The target was an Ig-like domain-containing protein from Archelosauria.

Target sequence: MDHAAFLVAVLQVCRILANVEGRFVDSTIKLSEHMKLECIYPKKAVIIQTSWMKHNGSHKENVAVLHPIYGTHIEDKYRGRIYFENTSIEDQSLSFNKSTLEDVGLYFCSIVTYPDGVSEKVIEVIHPGKEISHHFF

Starting minibinder: DIIFIIIIIIIIIINIIQQIQEEKIAKKLLTKGFKNADELEKELQKWAKSRDPRLREIGRALLQDPMFGRLLQRRRERERLERERERLE

Predicted structure:
Amino acid sequence: MDHAAFLVAVLQVCRILANVEGRFVDSTIKLSEHMKLECIYPKKAVIIQTSWMKHNGSHKENVAVLHPIYGTHIEDKYRGRIYFENTSIEDQSLSFNKSTLEDVGLYFCSIVTYPDGVSEKVIEVIHPGKEISHHFF
Amino acid sequence: DIIFIIIIIIIIIINIIQQIQEEKIAKKLLTKGFKNADELEKELQKWAKSRDPRLREIGRALLQDPMFGRLLQRRRERERLERERERLE
């Protein structure tokens, strides 16, 4: 009996479940070339900074940051493949003009506001051949 | 019952004053900006030590965010290049 391998497997499942159980996925979309990951903060507050991150299987990796004064930074992996439409002050959505299968996964939009604090939106991008999974509440 | 009315009025006035202060902070963050990256970083350091928990959360969140750090570094580089260009003119 390999207790160490079993414990590692249980811990990995617990980590995955804790991430999902501790957080409601705000939307699920299928991967597409021109997909838009919607992140809208409709409340009256000052948006100070928005950060986009992606879960890479074990931890979050940085995708981009938007600052209304200091501008936008896009990580090299995404440069030329994503953009921000900036259609309104409330719209912090991330758009792909060229996506790949590696872009499947869980994305986090972290919005730093005053006075409401930090808000996080979670978007799941799934493979085009998969059924859209909804949270059961 | 006059006492309860006075307390309600005071609470309303405090809320109005706080909203005005929040709008001042929002305008500074959104519309005016800061002269340079050093000034912004110093202000955030003050916020991280503020008695106002809302400012503390923002100051600490931004100062600890490596992506914000990259934005500051890029801004400092631009500011340095602009100073070099002005010196050559």

All structures and effects on binding described here were computed, not measured, and are presumably reasonable estimates.

## Candidate 1: F68H

The binder substitution F68H was predicted to stabilize the complex. In the fourth helix, phenylalanine had packed against target Q49 and H67. Histidine gave up the H67 contact but hydrogen-bonded to Q49, suggesting that a polar ring suited this amide better. The candidate became the template, the best design so far and the basis for further substitutions.

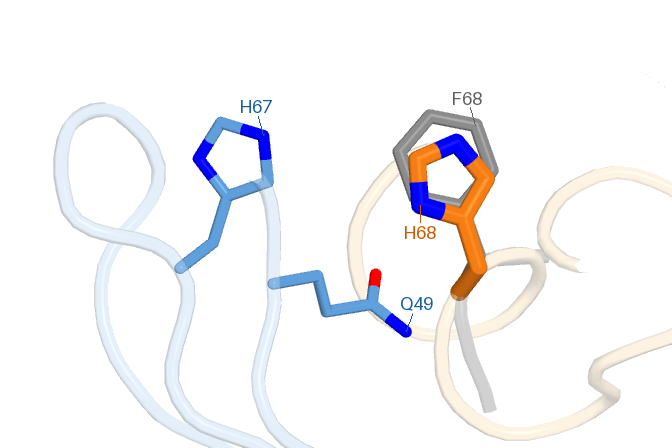
F68H near target Q49 and H67, with the old side chain gray, the new one orange and target residues blue. Dashes in these pictures mark polar contacts in a single prediction; the discussion ignores those that don't recur across predictions.

## Candidate 2: M67A

M67A scored far below the template and was discarded. Binder M67, also in the fourth helix, had spread across target N62, A64, V65, H73 and E75. Alanine could hardly cover that surface, although no reliable pose emerged to confirm this explanation.

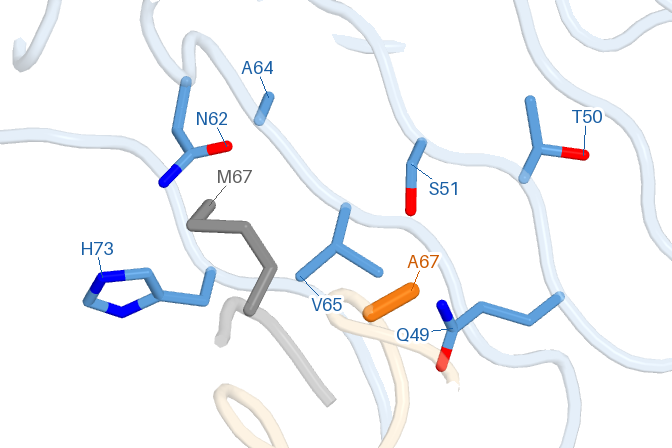
M67A laid onto the earlier pose, near target N62, A64, V65 and H73.

## Candidate 3: M67I

M67I brought a large predicted loss, again without a dependable pose. Isoleucine is hydrophobic but branches near the backbone, so the target patch around A64 and V65 probably needed methionine's reach and flexibility. Methionine was retained.

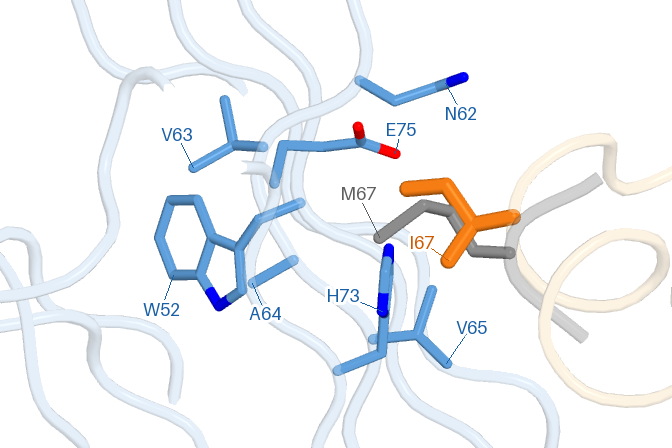
M67I near target N62, A64, V65, H73 and E75.

## Candidate 4: E57R

E57R was computed to be unfavorable and was rejected. In the binder's third helix, glutamate had packed against target V118 and hydrogen-bonded to its backbone. Arginine donates hydrogen bonds where glutamate accepts them, which may have broken this link, but its pose was uncertain.

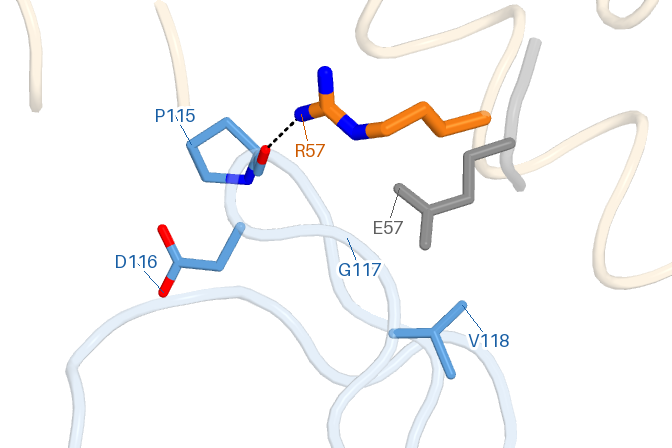
E57R beside target P115, D116, G117 and V118.

## Candidate 5: E23Y and L62A

Together, E23Y and L62A were predicted to destabilize the complex severely, and both were dropped. Binder E23, in the first helix, had no steady target contact, whereas L62, in the third, had rested on target Q49 and V112. Losing that packing was a plausible cause, but the pose was unreliable and the substitutions were not separated.

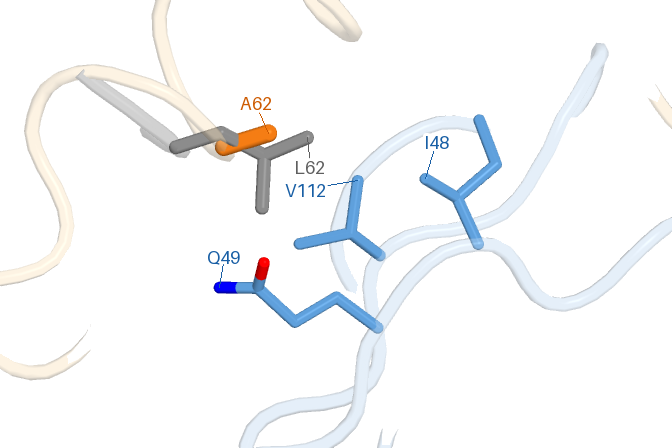
L62A near target I48, Q49 and V112.

## Candidate 6: L40Y and L72M

L40Y with L72M produced a large predicted gain and became the template. In the second helix, tyrosine kept leucine's contact with target Y70, while M72 in the fourth helix reached that ring, which L72 had not steadily done. Binder R75 also gained a hydrogen bond to it. Closer enclosure of target Y70 probably helped, though neither substitution could be credited alone.

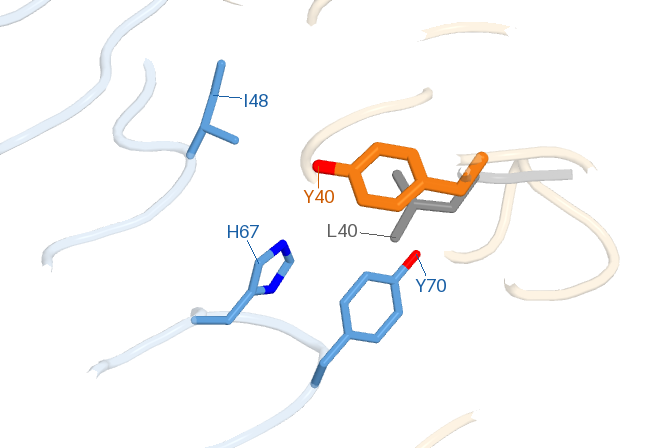
L40Y near target I48, H67 and Y70.

## Candidate 7: I25L, L55Y and R75M

The combination of I25L, L55Y and R75M scored about level with the template, which was kept. Binder position 25 lost its contact with target Y114, while position 55 retained its own. M75 still lay against target Y70 but could not form arginine's hydrogen bond. Opposing effects may have cancelled.

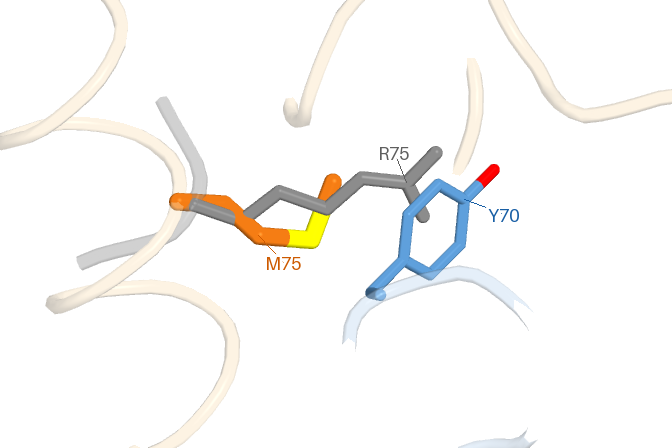
R75M beside target Y70, with the old binder laid onto the new pose.

## Candidate 8: E23A

E23A was computed to be essentially neutral and was not adopted. Neither side chain touched the target steadily in this pose, and a new hydrogen bond from binder R74 to target H73 brought no evident benefit.

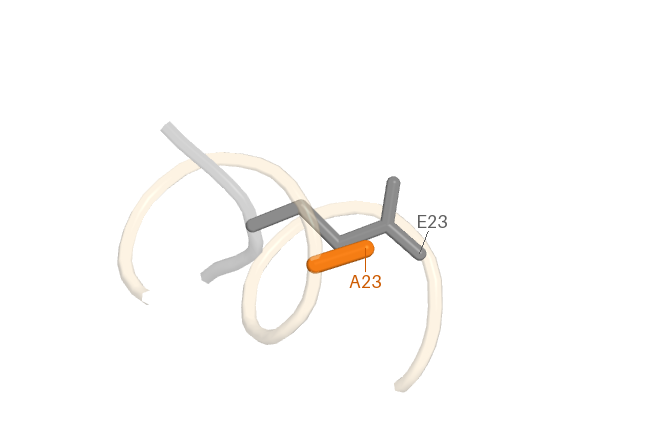
E23A, with no target residue close enough to be drawn.

## Candidate 9: L30F and M72G

L30F and M72G jointly scored below the template and were set aside. Binder F30 packed against target V46 as leucine had, but G72 only grazed target Y70, and binder R74 and R75 lost hydrogen bonds to the same target loop. Glycine lacks a side chain and tends to loosen helices, making it the likelier cause, although this was not isolated.

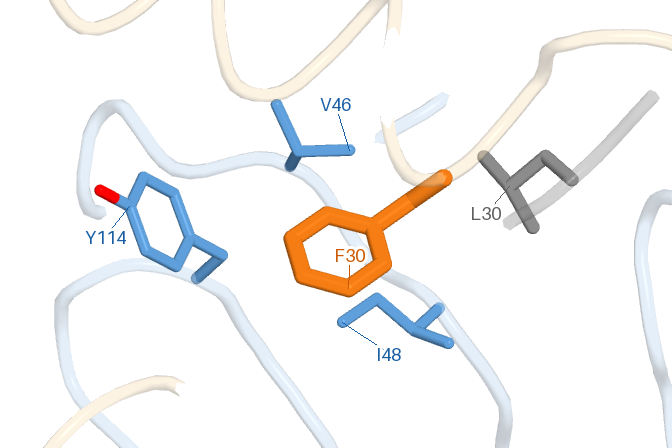
L30F near target V46, I48 and Y114, with the old binder laid onto the new pose.

## Candidate 10: I58V

A predicted gain followed I58V, which was carried into the template. Valine kept this third-helix position's contacts with target I48, V112 and Y114, losing only T113. Binder E23, K27 and R54 newly reached target P115, V46 and Y114, respectively, while L30 left V46. The smaller side chain may have let the neighboring helices settle more favorably.

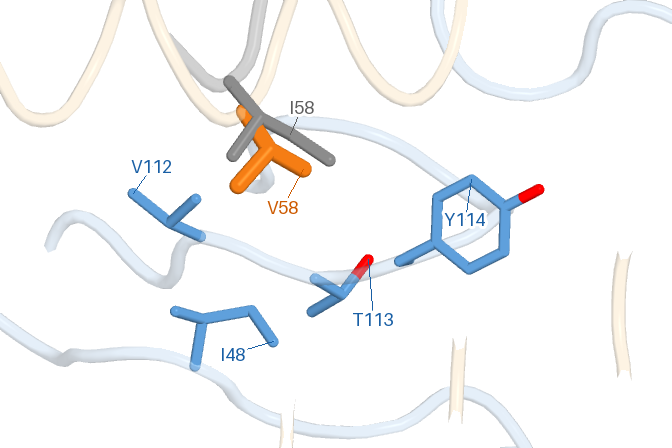
I58V among target I48, V112, T113 and Y114.

## Candidate 11: Q64A, M67A and R70A

Q64A, M67A and R70A together were computed to be strongly unfavorable, and none was kept. Binder position 64 had no steady contact before or after. A67 retained only faint contacts, A70 lost arginine's packing on target H73 and salt bridge to E75, and the binder shifted. Given candidate 2, removing methionine probably contributed.

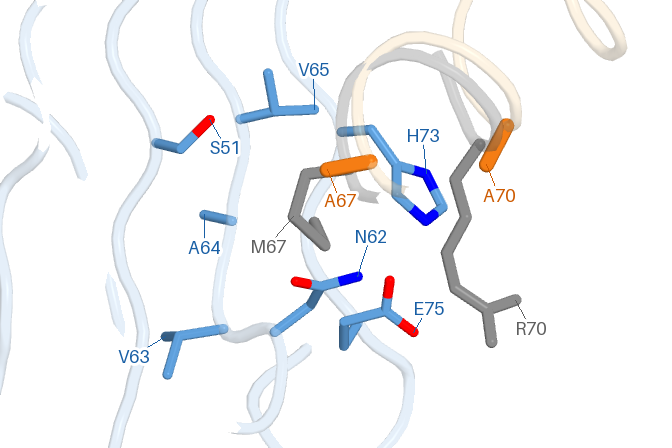
M67A and R70A near target N62, V65, H73 and E75.

## Candidate 12: E22I

E22I was predicted to destabilize the complex and was rejected. Glutamate had only brushed target Y114, whereas isoleucine packed against P115. However, binder E23 lost both of those residues and A26 lost Y114, so the new contact apparently came at the expense of others along the first helix.

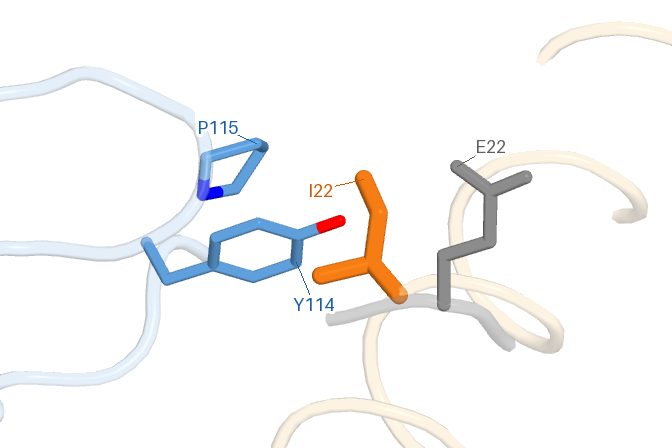
E22I near target Y114 and P115, with the old binder laid onto the new pose.

## Candidate 13: M67A

On the current template, M67A alone gave a predicted loss, milder than in candidate 2, and was again discarded. Alanine touched target N62 and V65 but not A64, H73 or E75, supporting the inference that this site needed a long side chain.

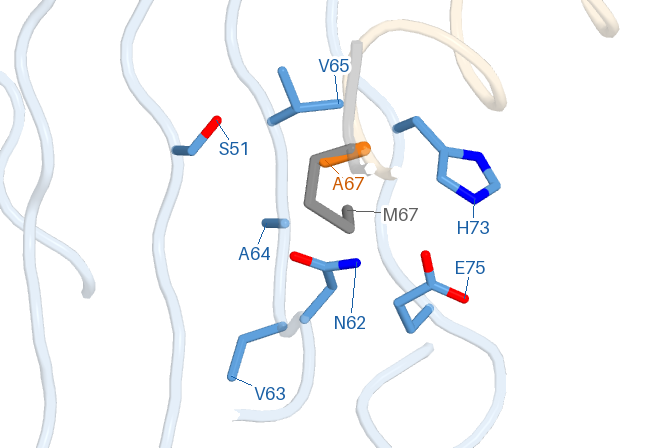
M67A near target N62, A64, V65, H73 and E75.

## Candidate 14: D1M, A26I and R70A

Combining D1M, A26I and R70A scored above the template and replaced it. Binder position 1 remained without steady contact, and I26 offered target Y114 more hydrophobic surface than alanine had. A70 still touched target H73 but lacked the salt bridge to E75. That bridge was therefore dispensable here, although the source of the gain remained unresolved.

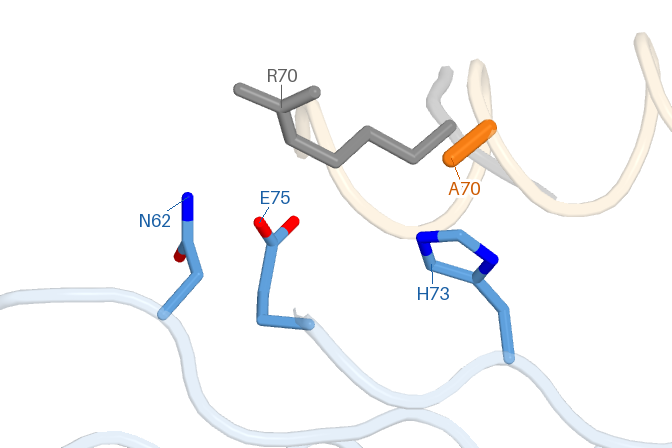
R70A near target N62, H73 and E75.

## Candidate 15: K42A and P66S

K42A with P66S led to a large predicted loss, leaving the template unchanged. Binder position 42 made no steady contact in either form. Serine hydrogen-bonded to target N62, which proline had scarcely touched, but binder L30 and R54 lost target Y114. Proline may have set the start of the fourth helix, though the contacts did not establish a cause.

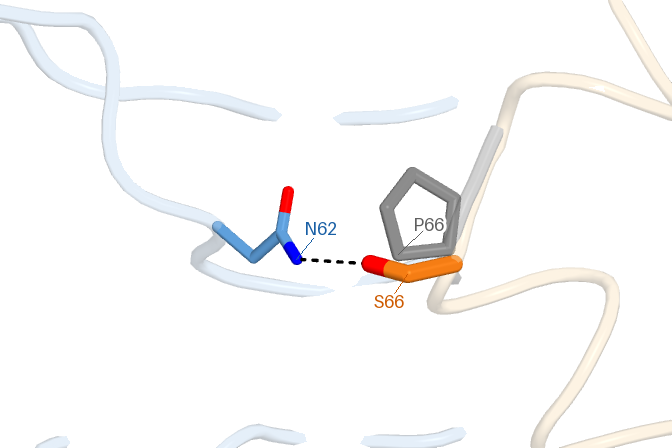
P66S beside target N62.

## Candidate 16: L71F

L71F scored below the template and was not retained. Binder L71 had packed against target H67, Y70 and T72; phenylalanine exchanged T72 for V65 and H73. Across the interface, binder E23 and V58 lost target Y114, suggesting that the bulkier ring altered how the binder sat.

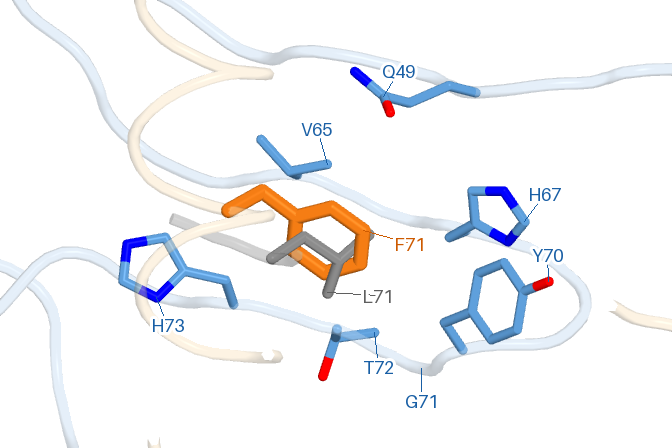
L71F among target V65, H67, Y70, T72 and H73.

## Candidate 17: E23A and M67A

The pairing of E23A and M67A was computed to be unfavorable and was dropped. Binder A23 kept target Y114 but lost P115, while A67 only skimmed S51, N62 and V65. The result agreed with earlier methionine replacements, though E23 now lay in the interface and its removal may also have mattered.

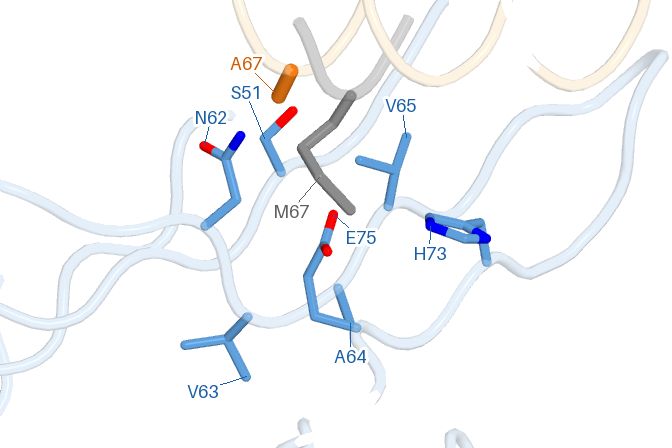
M67A near target S51, N62, V65 and H73.

## Candidate 18: L55Y

L55Y alone was predicted to destabilize the complex markedly, so leucine stayed. Both side chains packed against target Y114, but with tyrosine, binder E23 lost target Y114 and P115, and K27 lost V46. The ring may have crowded the first helix. Its tolerance in candidate 7, with other substitutions and an earlier template, suggested a dependence on context.

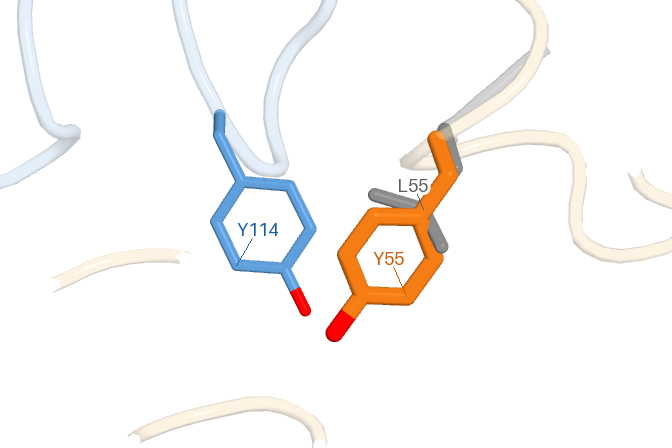
L55Y beside target Y114.

## Candidate 19: K27R

K27R yielded no appreciable predicted change and was not adopted. Arginine kept lysine's packing on target V46 and Y114, lost P115 and hydrogen-bonded to the backbone of K44, apparently an even exchange.

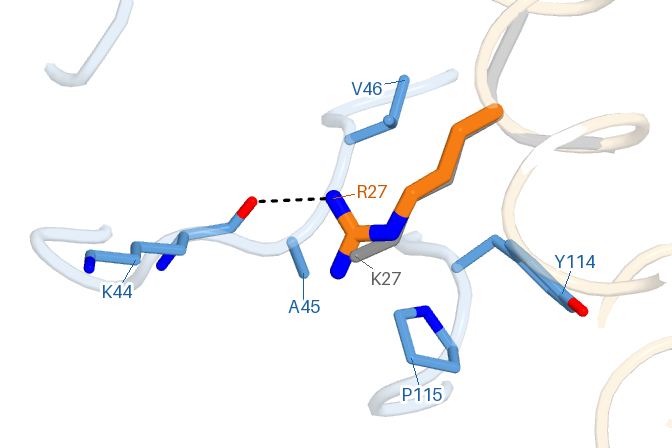
K27R near target K44, V46, Y114 and P115.

## The final design

Candidate 14 was the best overall, scoring far above the starting design with a confidently predicted interface. It carried D1M, A26I, L40Y, I58V, F68H, R70A and L72M.

Final sequence: MIIFIIIIIIIIIINIIQQIQEEKIIKKLLTKGFKNADEYEKELQKWAKSRDPRLREVGRALLQDPMHGALMQRRRERERLERERERLE

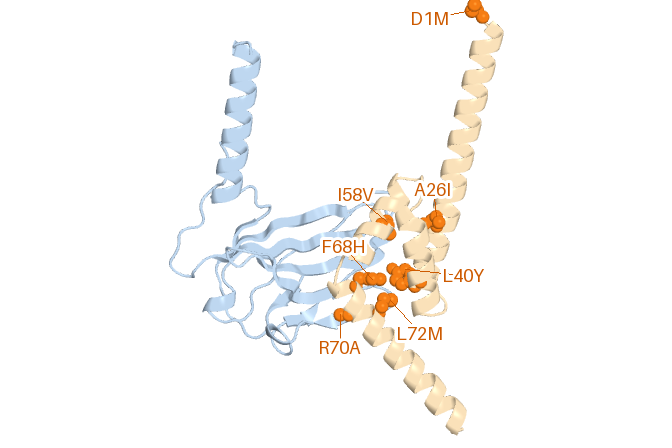
The final complex, with the target pale blue, the binder pale orange and side chains that differ from the start as orange spheres.

The predictions favored a long, flexible, nonpolar side chain at binder position 67, where methionine covered the target strands around A64, V65 and H73. They also favored surrounding target Y70 with binder Y40, L71, M72 and R75. The target surface formed by I48, V112 and Y114 suited aliphatic residues, represented by binder I26, L30, L55, V58 and L62, with valine preferred to isoleucine at 58. Among polar contacts, the favored design paired binder H68 with target Q49, and binder E57 with the backbone of target V118.

The predictions argued against short or branched residues at binder position 67, arginine at 57, isoleucine at 22, and aromatic bulk at 71 or, in the final context, 55. Combinations that removed binder L62, P66 or M72 were also disfavored. A new local contact was often of no predicted benefit when packing around target Y114 was lost with it.